# Mutating a minibinder against a Sporolactobacillus PqqD family protein

Target, a PqqD family protein from Sporolactobacillus (possibly one domain of it): METYYIRKKDRDTVEVEDEDSLMIIDTDVSTVTRLNGTGSQCWALLKERQSSESLARSLLTEQKQVTGDNELSRLSSDIQIFLDEMVHCGLIENEG

Starting binder, 63 residues: SIAEKVREWLTGRKDFSKEERKEILRGIRNSDELKEVVREVVRKIEEEGDLNEYPRLIFFRLQ

In silico complex, binder last:
Amino acid sequence: METYYIRKKDRDTVEVEDEDSLMIIDTDVSTVTRLNGTGSQCWALLKERQSSESLARSLLTEQKQVTGDNELSRLSSDIQIFLDEMVHCGLIENEG
Amino acid sequence: SIAEKVREWLTGRKDFSKEERKEILRGIRNSDELKEVVREVVRKIEEEGDLNEYPRLIFFRLQ
């Protein structure tokens, strides 16, 4: 069973863009989270439910990269770590 | 000033109440000047600072 994630809906947050990166400011946890360009792309996609694999595929398609199974697997694994950390920060929730 | 409060909050030099943090957020949401203060402080910390000294800031690099 694949685990899916989505932005929490009831957060009082402000987003500040800086070139290709993003700062998410959240008063509920009193933190500022800075995402690099890839992280901010994932954050945008997380308006809808996503898995680590669906995010990886979307990112590679958007970057127009031809990817073998090894690159998809590595990106999916890195994205999974990112998703777990974002759940820990309280910015997204899993639906599993 | 609200800009000074933004800097103090980001750098962790002062704790703010929930209501004060909402006011800070509202200011940032509505002011390009305050958004630039946020960019300036975060960029400087990322480039020059020891990130462990700034517990309010969390940096994620993916890839």
């Amino acid at each position: 069973m694949e685990t899916y994630y989505i932005r929490k809906k009831d957060r009082d947050t402000v987003e500040v863009e800086d070139e290709d990166s993003l700062m998410i400011i959240d008063t509920d946890v009193s933190t500022v989270t800075r995402l690099n360009g890839t992280g901010s792309q994932c954050w945008a996609l997380l308006k809808e439910r996503q898995s680590s694999e669906s995010l990886a595929r979307s990112l590679l398609t958007e970057q127009k990269q031809v990817t073998g199974d090894n690159e998809l697997s590595r990106l999916s694994s890195d994205i999974q770590i990112f998703l777990d950390e974002m759940v820990h920060c309280g910015l997204i929730e899993n639906e599993g | 000033s609200i800009a000074e409060k933004v800097r103090e909050w980001l750098t962790g030099r002062k704790d703010f109440s929930k209501e004060e943090r909402k006011e800070i957020l509202r200011g940032i949401r509505n002011s390009d000047e305050l958004k630039e203060v946020v960019r300036e402080v975060v960029r400087k910390i990322e480039e020059e600072g020891d990130l462990n000294e700034y517990p309010r800031l969390i940096f994620f690099r993916l890839q």

The binder's helices lie across a target sheet that includes Val14, Val16, Met23 and Ile25. The binder's strand pairs with the target strand around Val32 and Arg34, and its C-terminal end reaches the target helices carrying Thr38 and Phe82.

Nothing here is measured: all structures and effects on binding are model predictions. Mutations are always in the binder, and each variant is compared with the parent sequence, the best design so far.

## 1. Phe59Arg

Phe59, in the binder's strand, rests against target Arg34. Replacing it with arginine leaves predicted affinity about the same. The new side chain only grazes Arg34, suggesting that the ring's contact contributes little.

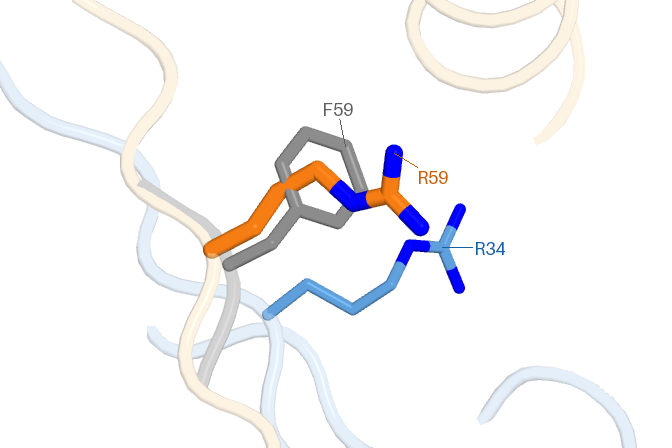
Phe59Arg beside target Arg34, with the old side chain gray, the new one orange and target residues blue. Dashes in these pictures mark polar contacts in a single prediction; the text goes by what most predictions agree on, which may be fewer bonds.

## 2. Leu10Met, Ile28Lys, Arg61Ser, Gln63Asn

Helical Leu10 and Ile28 contact target Val32 and Ile25, respectively, while Arg61 and Gln63 hardly reach the target. The combination is expected to reduce affinity. Met10 keeps its contact, but Lys28 finds no stable partner. Lost nonpolar packing is a plausible cause, though no mutation is tested alone.

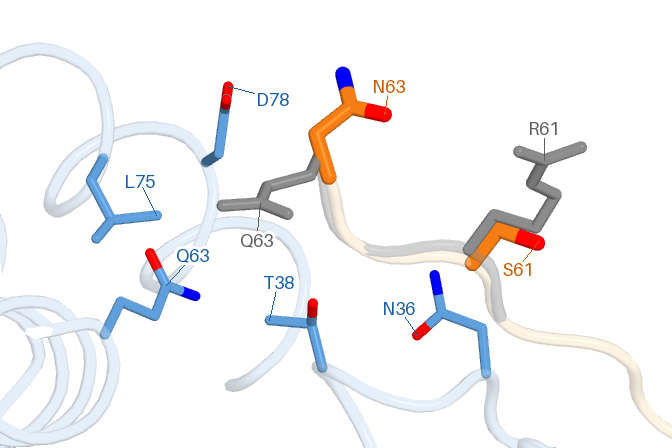
Gln63Asn and Arg61Ser near target Asn36, Thr38 and Leu75.

## 3. Phe60Ile

Phe60 points from the strand into a largely nonpolar pocket of target Thr33, Leu35, Phe82, Glu85, Met86 and Cys89. Isoleucine here is computed to be favorable, and this variant becomes the parent sequence. Ile60 gives up only Cys89 and preserves the backbone hydrogen bonds to target Arg34 and Asn36. A compact, β-branched side chain probably suits both pocket and strand.

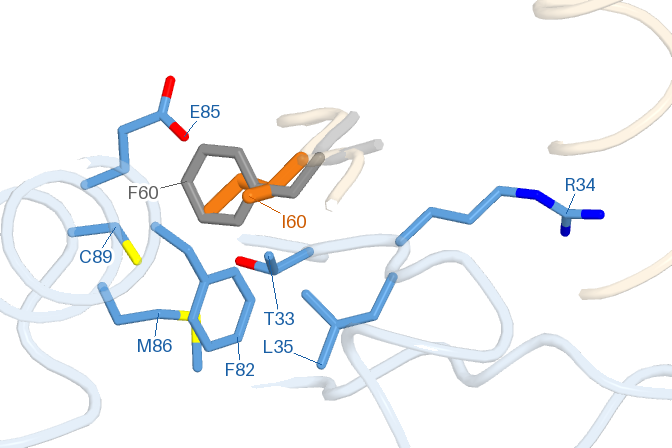
Phe60Ile among target Leu35, Phe82, Glu85 and Met86.

## 4. Pro55Met

Pro55, in the loop before the strand, has no lasting target contact. With methionine, predicted affinity is much lower. Met55 reaches target Val32, but binder Trp9 loses target Ser30 and Val32. Proline's rigidity may help position the strand and its neighbors.

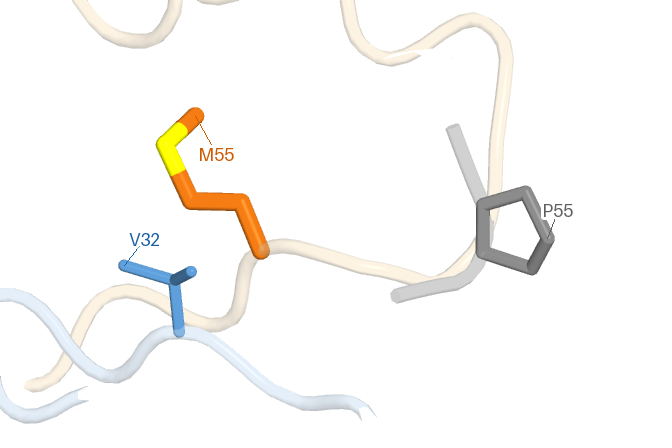
Pro55Met near target Val32, with the old binder laid onto the new pose.

## 5. Val42Ile, Arg43Phe, Arg56Lys, Leu62Ala

In the third helix, Val42 touches target Met23 and Arg34, and Arg43 forms a salt bridge with target Asp18. Loop residue Arg56 bonds to target Ser30 and Val32, while Leu62 fills a groove of target Thr38, Gly39, Asp78, Ile79 and Phe82.

Together the mutations are computed to be unfavorable. The salt bridge disappears, Ile42 loses Arg34, and Ala62 packs against only Thr38 and Phe82. Any of these losses could contribute.

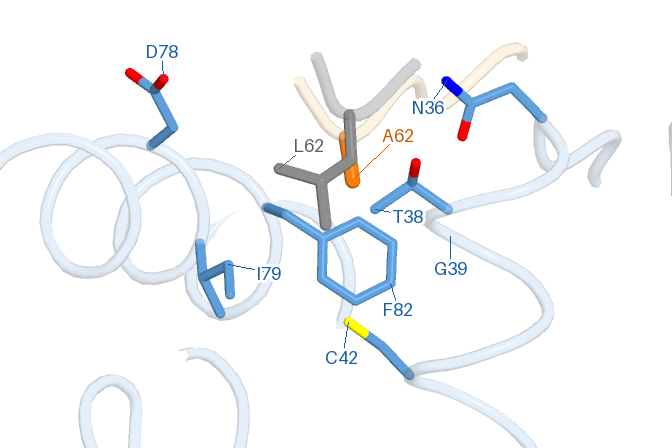
Leu62Ala amid target Thr38, Gly39, Ile79 and Phe82.

## 6. Leu25Ala

Leu25, in the second helix, covers target Asp12, Val14 and Thr27. Shortening it to alanine has little effect on predicted affinity. Ala25 makes only glancing contact, but new polar interactions, including a salt bridge from binder Lys18 to target Asp28, may compensate. The parent sequence keeps leucine.

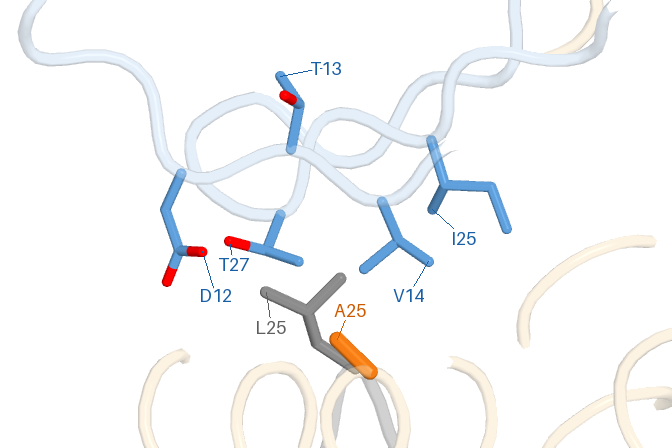
Leu25Ala over target Asp12, Val14 and Thr27.

## 7. Leu62Ser

Leu62 occupies the groove between the target's helices. Serine in its place is expected to reduce affinity. Ser62 adds hydrogen bonds to target Asn36 and Gly39 but packs only against Phe82, and binder Ile60 loses its backbone bond to Asn36. The new bonds apparently cannot replace a buried hydrophobic side chain.

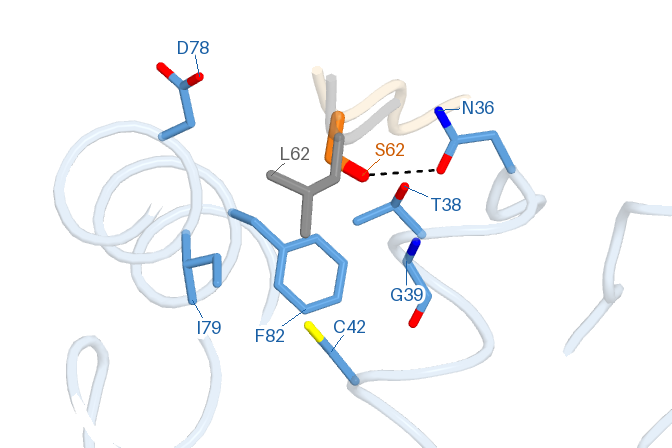
Leu62Ser near target Asn36, Gly39 and Phe82.

## 8. Ile60Asn

Ile60 sits in the pocket around target Leu35, Phe82 and Met86; asparagine is similar in size but polar. The swap is computed to be strongly unfavorable. Asn60 hydrogen-bonds to target Glu85 but loses Thr33, Met86 and the backbone bond to Asn36. Stripping water from an amide to bury it here is probably costly.

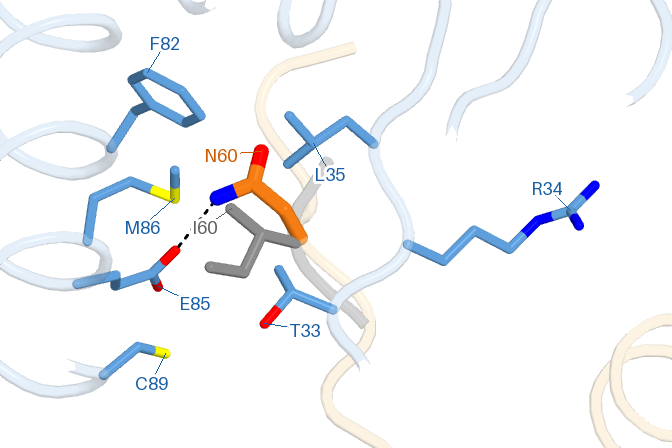
Ile60Asn among target Leu35, Phe82 and Glu85.

## 9. Arg29Pro, Ile58Met, Phe59Leu, Arg61Glu

Arg29 forms a salt bridge with target Asp12, bonds to the Thr13 backbone and touches Val14. Ile58 contacts target Thr31 and Thr33, Phe59 target Arg34, and Arg61 target Asn36.

Predicted affinity falls sharply. The other replacements stay in contact, but Pro29 loses all of arginine's partners. Proline can also distort a helix, making it the leading suspect, although it is not isolated.

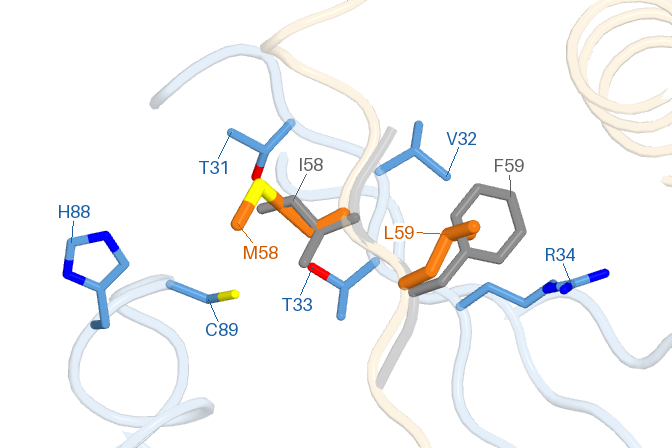
Ile58Met and Phe59Leu near target Thr33, Arg34 and Cys89.

## 10. Trp9Ile, Leu25Phe, Val42Ala, Ile60Phe

Trp9, in the first helix, spans target Ile25, Thr27, Ser30 and Val32. Leu25 and Val42 lie on the target sheet, and Ile60 fills its pocket. This set is expected to reduce affinity. Phe25 takes over tryptophan's partners, while Ile9 and Ala42 scarcely touch the target. Restoring Phe60 undoes an earlier gain, which may explain part of the decline.

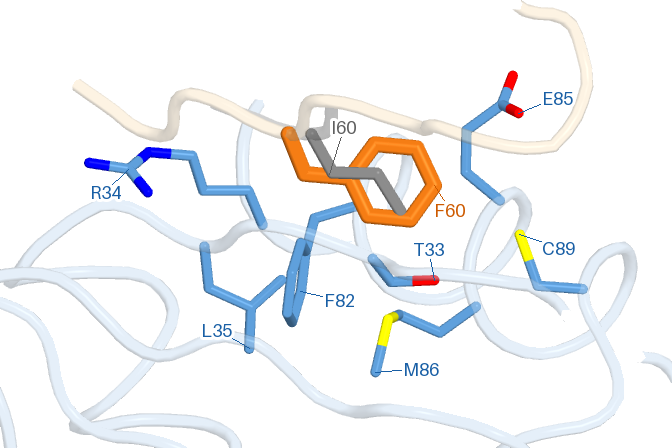
Ile60Phe among target Leu35, Phe82, Met86 and Cys89.

## 11. Arg39Lys, Glu46Arg, Ile60Tyr, Leu62Ile

Arg39 lies along target Val16, Asp18 and Met23, and Glu46 forms a salt bridge with target Arg34. Ile60 and Leu62 both contact target Phe82.

Predicted affinity is far lower for this variant. Lys39 and Ile62 retain most or all of their partners, but Arg46 puts a positive charge beside Arg34, and Tyr60 loses Leu35's neighbor Asn36 as a backbone partner along with its Phe82 contact. Repulsion and a poor pocket fit may both contribute.

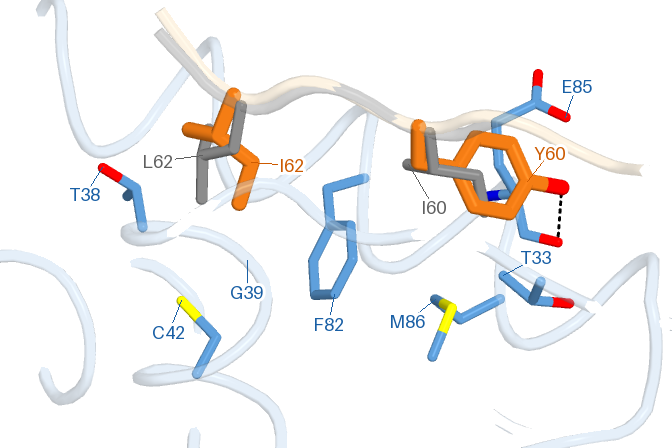
Ile60Tyr and Leu62Ile near target Thr38, Phe82 and Met86.

## 12. Leu25Met, Arg43Val, Ile58Val, Leu62Phe

Leu25 contacts target Asp12, Val14 and Thr27, Arg43 pairs with target Asp18, Ile58 touches target Thr31 and Thr33, and Leu62 fills the groove. The result is computed to be unfavorable. Phe62 keeps leucine's partners and adds backbone bonds, but Val43 cannot form the salt bridge and Ile60 loses its bond to target Asn36. These losses may outweigh the additions.

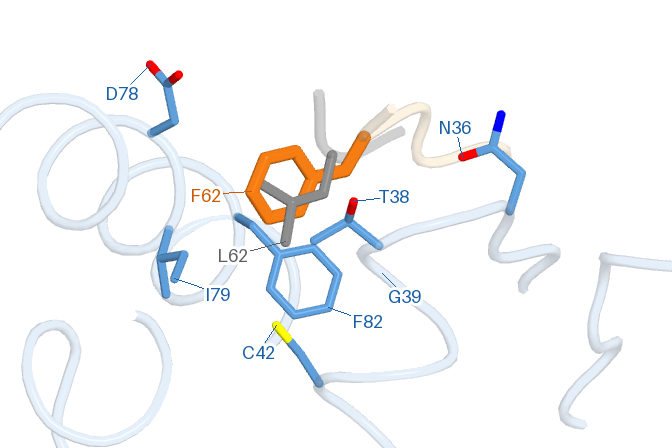
Leu62Phe amid target Thr38, Gly39, Ile79 and Phe82.

## 13. Val42Trp

Val42 nestles against target Met23 and Arg34. Enlarging it to tryptophan lowers predicted affinity. Trp42 also reaches target Val32, but binder Ile60 loses target Leu35 and its bond to Asn36. The bulky ring probably shifts the strand out of its best position.

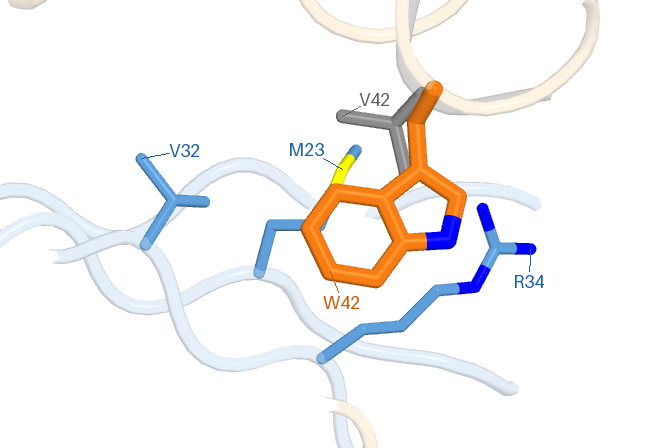
Val42Trp beside target Met23, Val32 and Arg34.

## 14. Ile58Arg

Ile58 touches target Thr31 and Thr33, and its backbone pairs with target Val32 and Arg34. Arginine is computed to be roughly neutral and is not adopted. Arg58 preserves the pairing and trades Thr31 for target Cys89, suggesting that the backbone matters more here than the side chain.

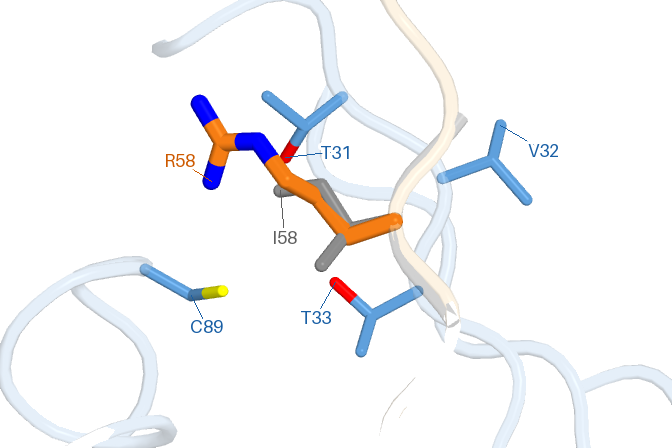
Ile58Arg near target Thr31, Thr33 and Cys89.

## 15. Trp9Tyr, Arg29Tyr, Ile58Tyr, Leu62Ser

Trp9 covers the patch around target Ser30, Arg29 pairs with target Asp12, Ile58 lies on the target strand, and Leu62 sits in the groove. These mutations are expected to reduce affinity greatly. Tyr9 touches only target Thr27, and Tyr29 only target Val14. Ser62, computed to be unfavorable alone, again leaves the groove underfilled, and losing the salt bridge probably adds to the cost.

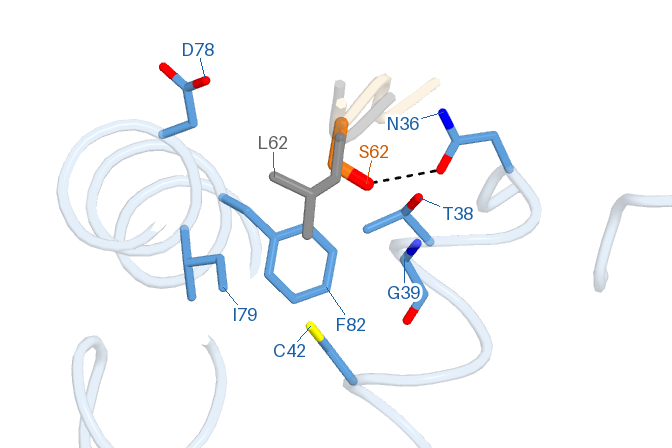
Leu62Ser near target Asn36, Gly39 and Phe82.

## 16. Leu10Phe, Val38Thr, Arg39Lys, Val42Lys

Leu10 touches target Val32. In the third helix, Val38, Arg39 and Val42 all contact target Met23. Predicted affinity drops steeply, and the model cannot place the binder reliably, so no contacts explain the result. One possibility is that threonine and lysine spoil the nonpolar face the valines provide.

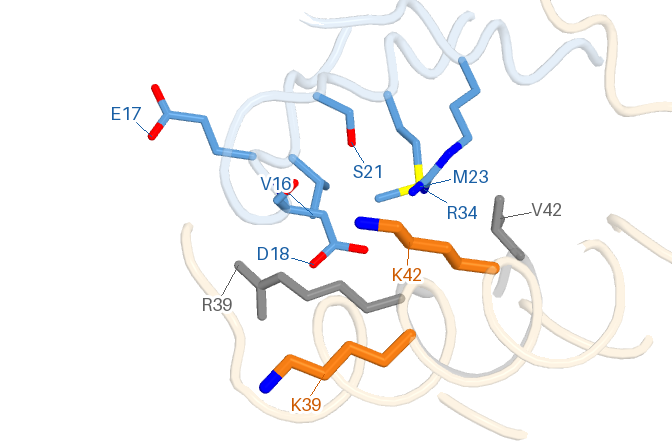
Arg39Lys and Val42Lys near target Asp18, Met23 and Arg34, with the variant laid onto the parent's pose.

## 17. Trp9Tyr, Ile45Val, Ile58Arg, Arg61Asn

Trp9 contacts target Ile25, Thr27, Ser30 and Val32, while helical Ile45 has no persistent target partner. Ile58 touches target Thr31 and Thr33, and Arg61 rests on target Asn36.

The combination is expected to enhance affinity and becomes the parent sequence. Asn61 adds a hydrogen bond to target Arg34, and binder Lys18 gains a salt bridge with target Asp28. Tyr9 touches only target Val32, and Arg58 reaches target Cys89. The new polar contacts may help, but no single mutation can be credited; Ile58Arg alone makes little predicted difference.

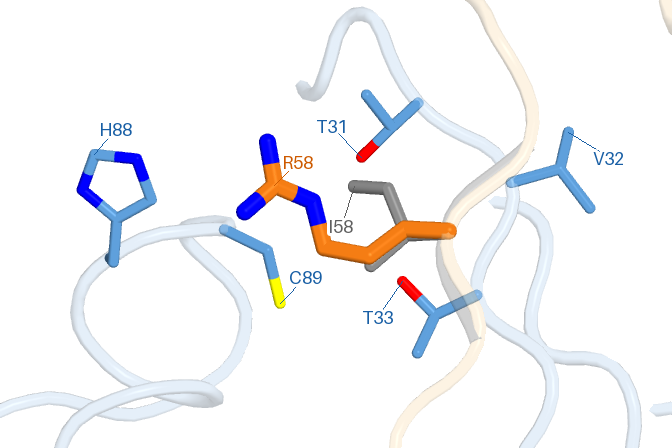
Ile58Arg near target Thr33, His88 and Cys89.

## 18. Arg43Thr

Arg43 extends from the third helix to pair with target Asp18. With threonine, predicted affinity is lower. Short, uncharged Thr43 barely reaches Asp18, and the salt bridge from binder Lys18 to target Asp28 also disappears. Position 43 seems to need both length and positive charge.

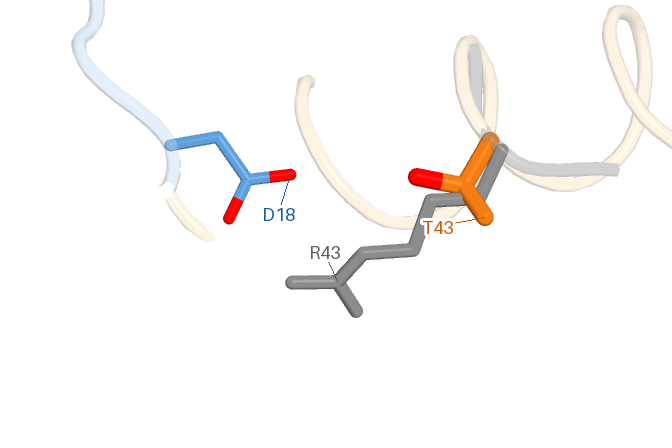
Arg43Thr beside target Asp18.

## What this target wants from a binder

The best design is variant 17, carrying Trp9Tyr, Ile45Val, Ile58Arg, Phe60Ile and Arg61Asn. Its predicted affinity is much higher than the starting binder's, and its interface is modelled with confidence.

Final binder: SIAEKVREYLTGRKDFSKEERKEILRGIRNSDELKEVVREVVRKVEEEGDLNEYPRLRFINLQ

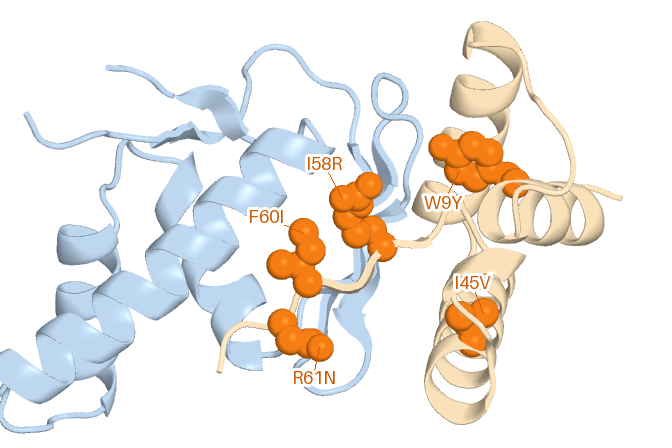
The final complex, with the target pale blue, the binder pale orange and side chains that differ from the start as orange spheres.

The predictions favor a binder strand whose backbone pairs with target Val32, Arg34 and Asn36, anchored by hydrophobic side chains near target Phe82. Isoleucine does best among the residues tried at binder position 60, and leucine suits the groove at 62. Keep Pro55 before the strand and a compact nonpolar residue, such as valine, at 42.

Around this core, the predictions favor complementary charges, most clearly binder Arg43 opposite target Asp18. Pairing Arg29 with target Asp12 and Glu46 with target Arg34 also looks useful, though those positions change only alongside others. Binder positions 25, 58 and 59 appear more tolerant.

Avoid small polar residues at 60 and 62, bulk at 42 and, more tentatively, positive charge at 46 or proline at 29. In these models, an added contact seldom makes up for an underfilled pocket or disturbed strand pairing.